Researcher: An arginine stands among the leucines of a helix in the Pcc1-like subunit of the KEOPS complex from Halobacteriales, our target.

The target sequence is: MSPDGHGDADADAGVAAPADRFPHETVLDLSCDDPEAAALVATSLRQDVSRIDGGRSTAAVAREGTTVQVTIRAADLTALRAGLNTWTSLVDVADRTRRAALD

The starting nanobody is: QVQLVESGGGLVQAGGSLRLSCAASGFTSSINNMGWYRQAPGKEREFVAAIGTSSNIKYYADSVKGRFTISRDNAKNTVYLQMNSLKPEDTAVYYCAVRLGGVFMLSDDVDYWGQGTQVTVSS

Here is the predicted structure of the unmutated complex.
């Protein structure tokens, strides 16, 4: 447990603020057809955060209207690229699965 | 022979807007990751924004989030960067970039570069 656990997510993470440990950031945007589609995708992706988050990168999922945003932070650019690969794949699968279900 | 042709650069006052275009030709596939990097004098080339093979998946550097918007016309293999609320620190040569097999973040990830187009933001 880090010396200061204040302000953490509901997980038992005791690490320093993400910006201190993970100074590199990118925002991944998925545009959906409607707000309900975006909400479903965001819900699915949030479960992936709680299962795979940690190590040299972290991610947060938000939704604004029809857009799902995944904010990825990492310790260095190599880790940021690796995190981006992971989350781009997860977003692509979630979007394709939703589209196939509508067919 | 792969070509990437940028256009739309220029001089603009702070707070202004510019729209960059990059037309890609000579690729054997019309599906590639496309995007933009920039390089200010004396600095390393840095990632700005990219759009994946699906036009609905995009990613941005933190410094441009909310101000720049990337888009793509797949029929023309052309990527656009709408730059709003420009600041003097956005002054740089902007390079179109393509990666055939994946996302990019490091300059070494890029398979093909454009020639660059100058953007100058005066205060």
């Amino acid at each position: 447990m880090s010396p200061d656990g204040h302000g953490d997510a509901d997980a038992d993470a005791g690490v320093a603020a993400p910006a201190d440990r993970f100074p590199h950031e990118t925002v991944l945007d998925l545009s959906c057809d409607d707000p309900e589609a975006a909400a479903l995708v965001a819900t699915s992706l949030r479960q992936d955060v709680s299962r795979i988050d940690g190590g040299r990168s972290t991610a947060a999922v938000a939704r604004e209207g029809t857009t799902v945003q995944v904010t990825i932070r990492a310790a260095d650019l190599t880790a940021l690229r690796a995190g981006l690969n992971t989350w781009t794949s997860l977003v692509d699968v979630a979007d394709r699965t939703r589209r196939a279900a509508l067919d | 022979q792969v070509q990437l042709v940028e256009s739309g650069g220029g001089l603009v006052q702070a707070g202004g807007s510019l729209r960059l275009s990059c037309a890609a030709s000579g690729f054997t596939s019309s599906i590639n990751n496309m995007g933009w990097y920039r390089q200010a004098p004396g600095k390393e080339r840095e990632f700005v924004a990219a759009i994946g093979t699906s036009s609905n998946i995009k990613y941005y550097a933190d410094s441009v989030k909310g101000r720049f918007t990337i888009s793509r016309d797949n029929a023309k293999n052309t990527v656009y960067l709408q730059m709003n609320s420009l600041k003097p620190e956005d002054t740089a040569v902007y390079y179109c970039a393509v990666r055939l097999g994946g996302v990019f973040m490091l300059s070494d990830d890029v398979d093909y570069w454009g020639q660059g187009t100058q953007v100058t933001v005066s205060s």

Modeller: That is the target's Arg81, with numbering sequential along each chain. The nanobody's CDR3 covers the helix, while CDR2 pairs with a neighbouring strand. All structures and binding effects here are computed estimates that experiments would have to confirm.

Researcher: What does p.Met105Glu + p.Asp109Tyr do to the nanobody?

Modeller: It is predicted to be strongly deleterious, with no reliable pose. Met105 packs against the target's Thr26, Leu80 and Arg81, and Asp109 forms a salt bridge with Arg81. The replacements put charge at a largely greasy spot and remove the bridging carboxylate.

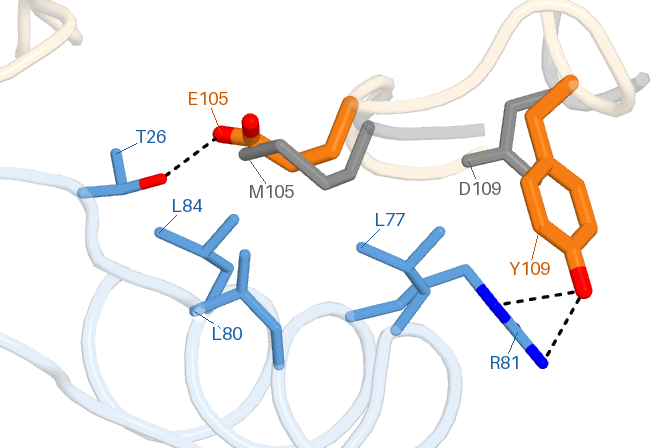
Replacements p.Met105Glu + p.Asp109Tyr near Leu80 and Arg81, with old side chains gray, new ones orange and target residues blue. Throughout, dashed lines are the polar contacts of just the one model drawn; the text goes by what most predictions agree on, which may be fewer bonds.

Researcher: And p.Ile57Val + p.Lys58Leu + p.Tyr59Phe in CDR2?

Modeller: This candidate is expected to reduce affinity sharply, and its placement is uncertain. Originally, Ile57 rests on the target's Leu28, Thr88, Val91 and Asp92, Lys58 pairs backbones with target Asp29, and Tyr59 covers target Leu28 and Leu84. No single replacement can be blamed.

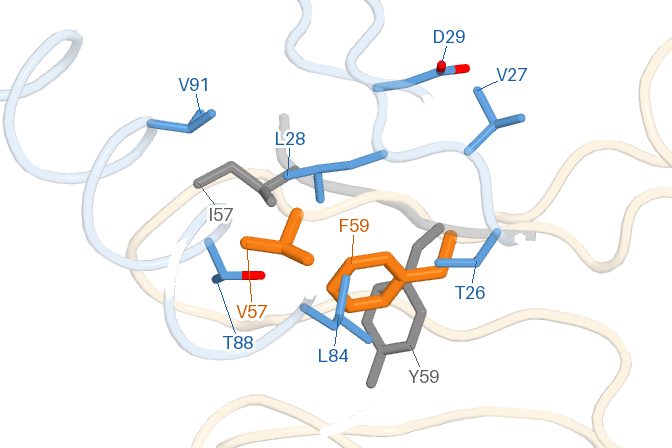
Replacements p.Tyr59Phe + p.Ile57Val near Leu28 and Val91, overlaid on the earlier pose.

Researcher: What about p.Met105Phe + p.Asp109Phe?

Modeller: It is predicted to destabilize the complex greatly, leaving no dependable pose. Phenylalanine keeps position 105 hydrophobic, but at 109 it cannot form the salt bridge to target Arg81.

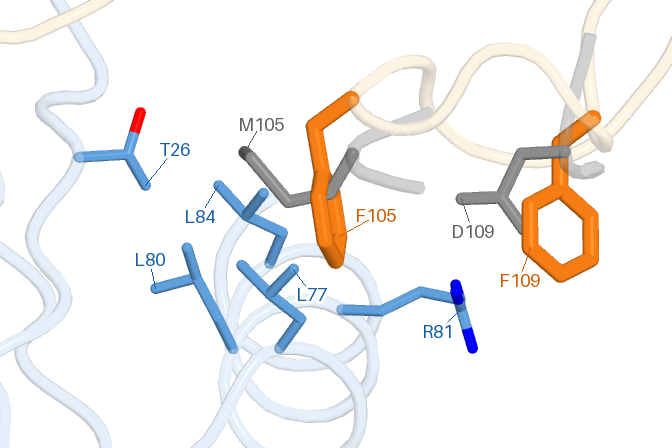
Replacements p.Met105Phe + p.Asp109Phe near Leu80 and Arg81.

Researcher: How does p.Phe104Ile + p.Leu106Asn fare?

Modeller: The pair is predicted to be very harmful, with no trustworthy placement. Phe104 only grazes the target's Leu84, while Leu106 lies against target Leu77, a contact that polar asparagine may suit poorly.

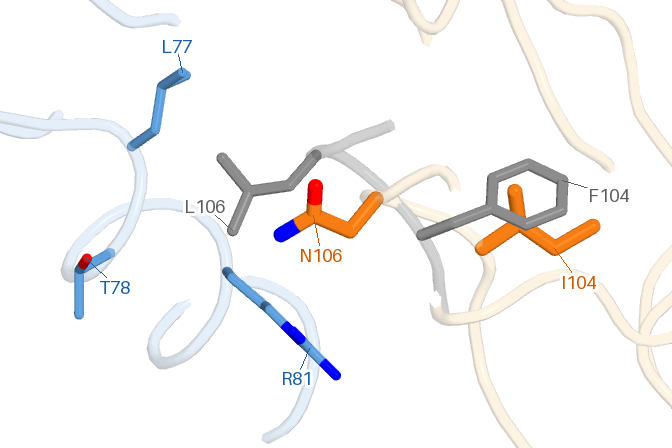
Replacements p.Leu106Asn + p.Phe104Ile near Leu77 and Arg81.

Researcher: And p.Val103Ile + p.Phe104Val + p.Leu106Phe?

Modeller: That is predicted to be neutral, so the starting design stays. Val103 meets the target's Leu84, Asn85 and Thr88, whereas isoleucine keeps only Thr88. Phe106 trades Leu77 for Arg81 and Leu84, perhaps compensating.

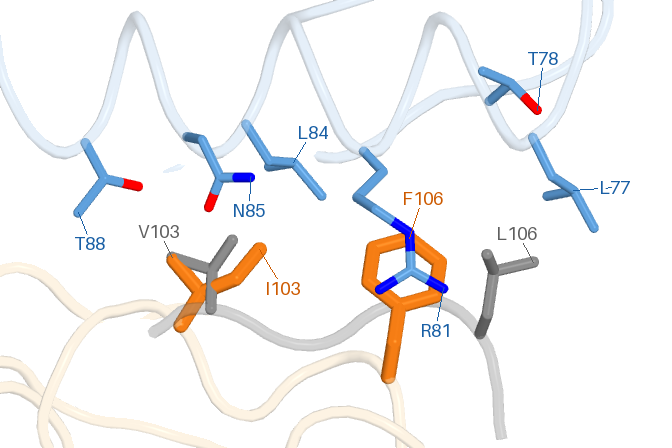
Replacements p.Val103Ile + p.Leu106Phe near Arg81, Leu84 and Thr88.

Researcher: What follows from p.Ile57Gly + p.Leu106Val?

Modeller: It is predicted to weaken binding, and the pose is unresolved. Glycine removes the side chain covering target Leu28 and Val91, and valine shortens the reach toward target Leu77.

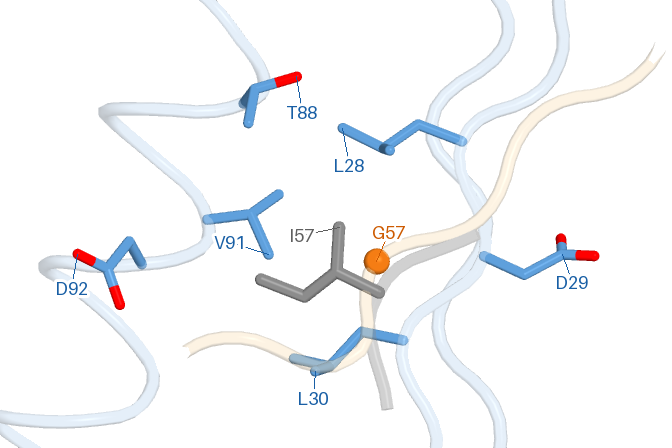
Replacement p.Ile57Gly near Leu28, Thr88 and Val91.

Researcher: And p.Ile57Asp + p.Phe104Pro?

Modeller: Affinity is expected to fall steeply, with no credible pose. Aspartate would face hydrophobic groups and the target's negative Asp92, while proline could distort CDR3.

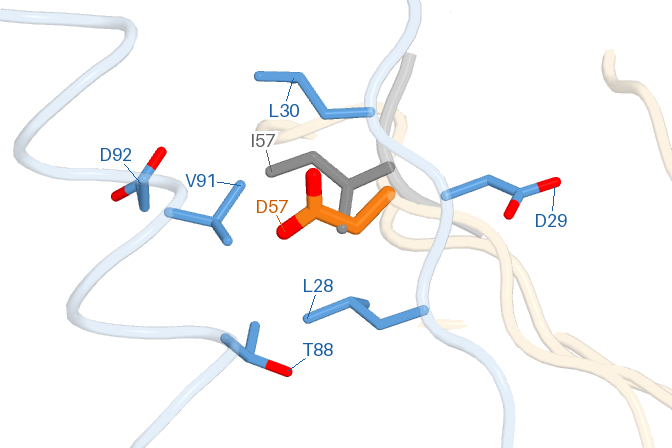
Replacement p.Ile57Asp near Leu28, Val91 and Asp92, overlaid on the earlier pose.

Researcher: What about p.Gly52Ile + p.Gly101Ser + p.Met105Tyr?

Modeller: This candidate is predicted to be beneficial and becomes the running best. Ile52 reaches the target's Thr88, which Val103 releases. Tyr105 lies across target Leu77, Leu80 and Leu84, and Ser101 makes no lasting contact. Broader hydrophobic coverage is a plausible reason, though the replacements share the credit.

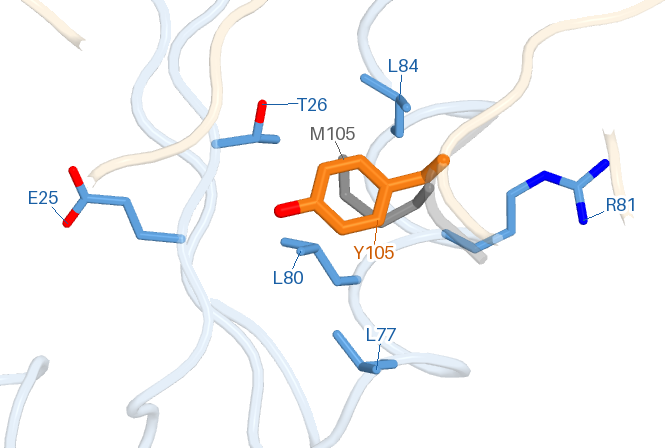
Replacement p.Met105Tyr near Leu77, Leu80 and Leu84.

Researcher: On that background, what does p.Asn32Lys + p.Arg99Trp do?

Modeller: It is predicted to be highly deleterious, and the pose is unreliable. Asn32 has no steady partner, and Arg99 sits near the like-charged target Arg81. Removing that repulsion looks attractive, so the contacts do not explain this result.

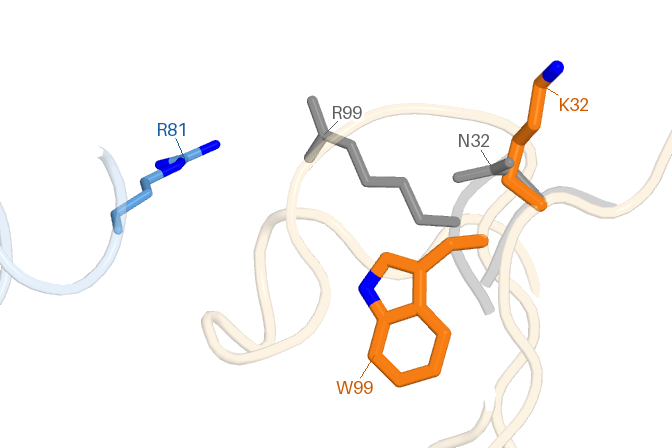
Replacements p.Arg99Trp + p.Asn32Lys with Arg81.

Researcher: And p.Val103Gly + p.Phe104Val?

Modeller: Binding is predicted to weaken greatly. Val103 packs on the target's Leu84 and Asn85, but glycine merely brushes Asn85. Val104 picks up Leu84 and a backbone hydrogen bond to Asn85, apparently too little, as the binder's Tyr59 also leaves Leu84.

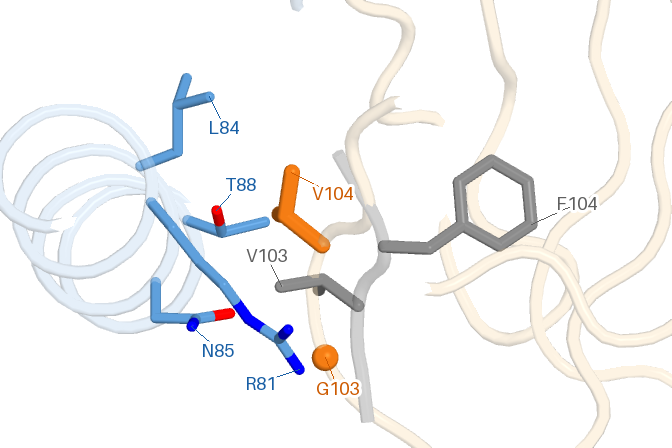
Replacements p.Phe104Val + p.Val103Gly near Leu84 and Asn85.

Researcher: How about p.Ile52Thr + p.Ile57Trp?

Modeller: It is predicted to destabilize the complex severely, with no convincing pose. Threonine offers target Thr88 less hydrophobic surface, and tryptophan may be too bulky between target Leu28 and Val91.

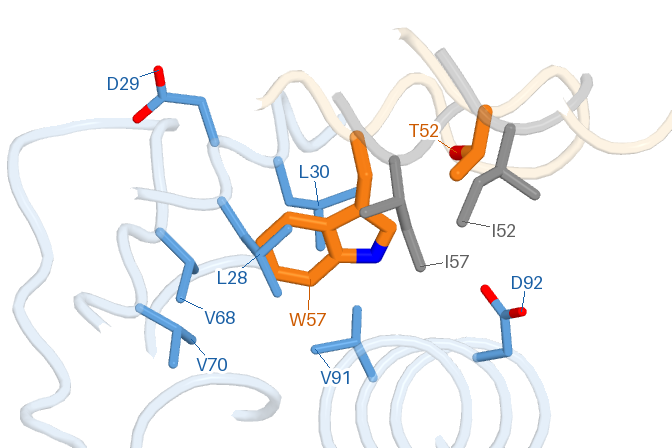
Replacements p.Ile57Trp + p.Ile52Thr near Leu28, Leu30 and Val91.

Researcher: And p.Ser55Thr + p.Arg99Tyr?

Modeller: That is predicted to be harmful. Thr55 touches the target's Asp92 just as serine does, and Tyr99 sheds the repulsion with target Arg81 but finds no partner. The contacts leave the loss unexplained.

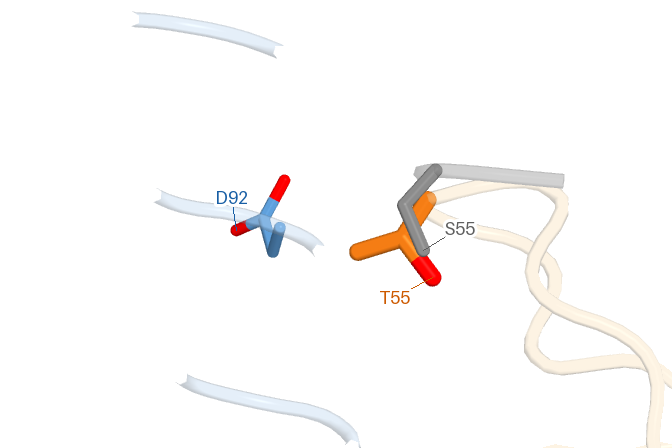
Replacement p.Ser55Thr beside Asp92.

Researcher: What does p.Asn56Thr + p.Ile57Tyr + p.Tyr59Gln give?

Modeller: It is expected to reduce affinity drastically, with placement in doubt. Asn56 only skims target Asp29, but the other residues both cover target Leu28. Crowding at 57 and a lost ring at 59 could each contribute.

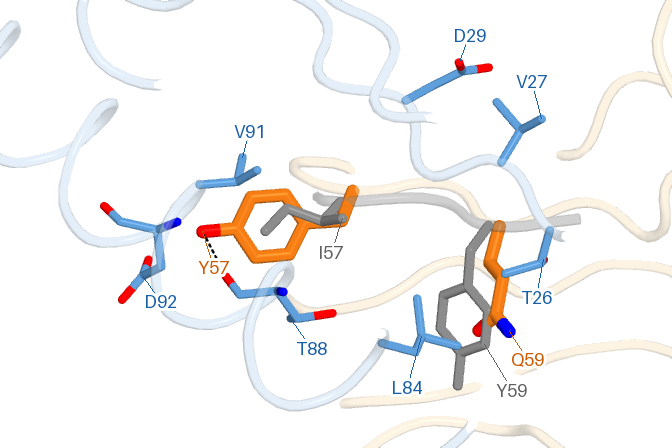
Replacements p.Ile57Tyr + p.Tyr59Gln near Leu84, Thr88 and Val91.

Researcher: And p.Tyr59Gln + p.Leu106Arg?

Modeller: This pair is predicted to be deleterious. Gln59 still touches the target's Leu28 and Leu84, though with a more polar surface. Arg106 gives up target Leu77 and brings positive charge close to target Arg81, a likely penalty.

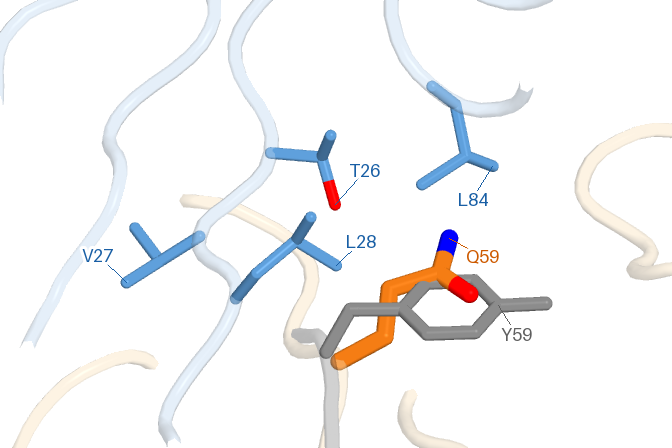
Replacement p.Tyr59Gln near Leu28 and Leu84.

Researcher: What about p.Lys58Phe + p.Asp109Tyr?

Modeller: It is predicted to weaken binding substantially. Phe58 retains the backbone bond to target Asp29, but Tyr109 loses the salt bridge to target Arg81. The binder's Tyr60 also loses its bonds to target Thr26 and Val27, and new hydrogen bonds from CDR2 apparently cannot compensate.

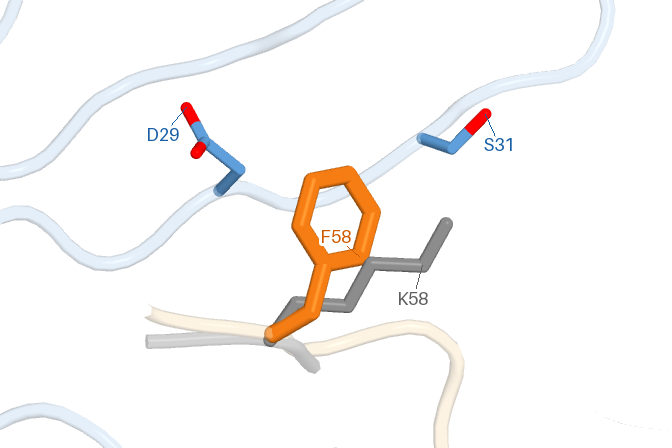
Replacement p.Lys58Phe near Asp29 and Ser31.

Researcher: And p.Arg99Trp + p.Val103Ser + p.Leu106Pro?

Modeller: The complex is predicted to be destabilized. Neither Trp99 nor Ser103 holds the target, and Pro106 shifts from target Leu77 to Arg81 and Leu84. Tyr105 leaves target Leu80 and the Asp109 salt bridge breaks, suggesting a displaced loop.

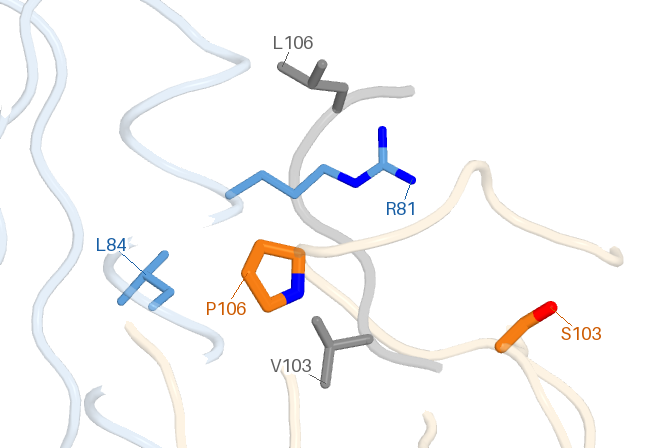
Replacements p.Leu106Pro + p.Val103Ser near Arg81 and Leu84, with the old binder overlaid on the new pose.

Researcher: How does p.Asn33Ala + p.Val110Ala fare?

Modeller: It is expected to enhance affinity and becomes the running best. Neither position holds the target before or after. However, Val103 gains target Thr88 and a backbone hydrogen bond to target Asn85, and Leu106 gains target Arg81, while some framework contacts with the strand disappear. The smaller side chains may let CDR3 settle against the helix.

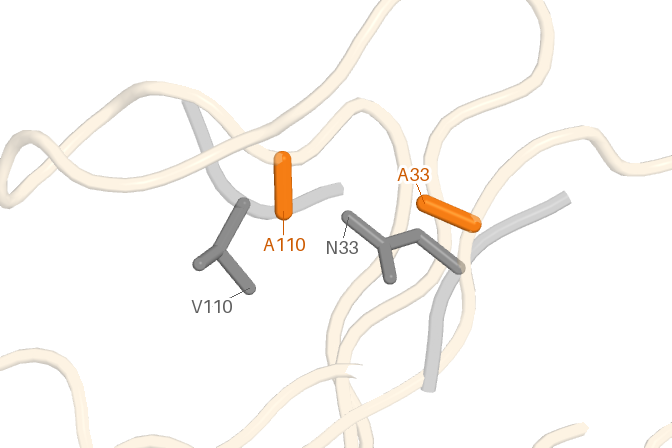
Replacements p.Asn33Ala + p.Val110Ala, with no target residue close enough to draw.

Researcher: From there, what about p.Arg99Asp + p.Val103Asp + p.Tyr105Phe?

Modeller: It is predicted to be very harmful. Asp103 forms a salt bridge with target Arg81 but abandons valine's contacts with Leu84, Asn85 and Thr88. Asp99 finds no partner, and Phe105 comes away from the helix. The extra charge pairing seems a poor exchange for that packing.

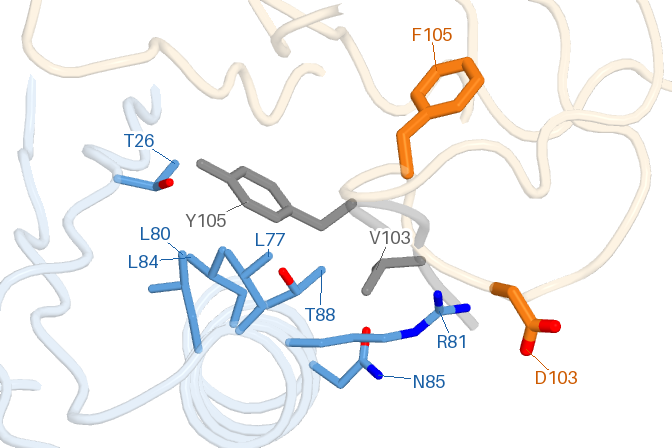
Replacements p.Val103Asp + p.Tyr105Phe near Arg81, Leu84 and Asn85.

Researcher: And p.Ile57Val + p.Phe104Leu?

Modeller: This candidate is predicted to strengthen binding and is carried forward. Val57 keeps the target's Leu28 and Val91 and exchanges Thr88 for Leu30, perhaps a snugger hydrophobic fit. Position 104 remains without a steady contact, while Val103 adds target Arg81. Valine at 57 also appears in an earlier, unfavorable candidate, so its companions evidently matter.

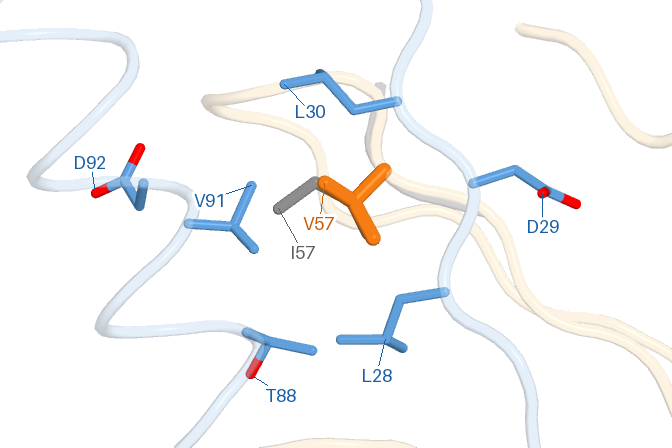
Replacement p.Ile57Val near Leu28, Leu30 and Val91.

Researcher: Which design comes out best overall?

Modeller: The one carrying p.Asn33Ala + p.Gly52Ile + p.Ile57Val + p.Gly101Ser + p.Phe104Leu + p.Met105Tyr + p.Val110Ala. It is predicted to bind far more strongly than the start, with a confidently modelled interface.

Its sequence is: QVQLVESGGGLVQAGGSLRLSCAASGFTSSINAMGWYRQAPGKEREFVAAIITSSNVKYYADSVKGRFTISRDNAKNTVYLQMNSLKPEDTAVYYCAVRLSGVLYLSDDADYWGQGTQVTVSS

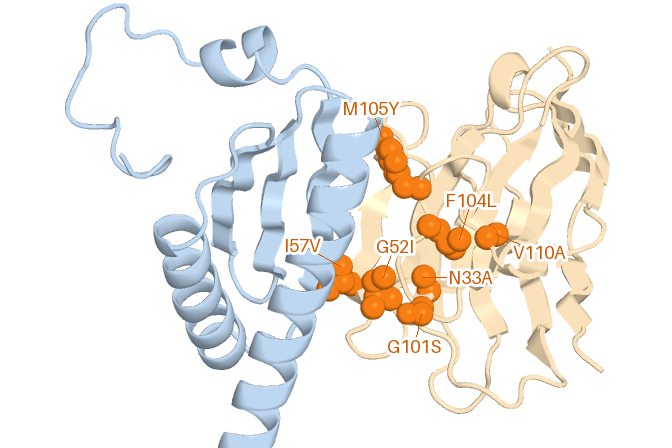
The final complex, with the target pale blue, the binder pale orange and side chains that differ from the start as orange spheres.

Researcher: What does this target want from a binder?

Modeller: The predictions favor hydrophobic coverage of both helix and strand. On the helix, that means the binder's Tyr105 across Leu77, Leu80 and Leu84, Val103 by Asn85 and Thr88, and Ile52 on Thr88. Target Arg81 takes packing from Leu106 and a salt bridge from Asp109. On the strand side, they favor compact, branched Val57 among target Leu28, Leu30 and Val91, aromatic Tyr59 over Leu28 and Leu84, and backbone pairing from position 58 to Asp29. The binder's Ser54 adds a hydrogen bond to target Asp92, and alanines at 33 and 110 may help indirectly.

They disfavor glycine, charge or large rings at 57, glycine or polar residues at 103, polar or positive residues at 106, and losing Asp109. Every candidate replacing Arg99 also fares worse, despite its apparent repulsion. Because the replacements come in combinations, each of these preferences remains an inference.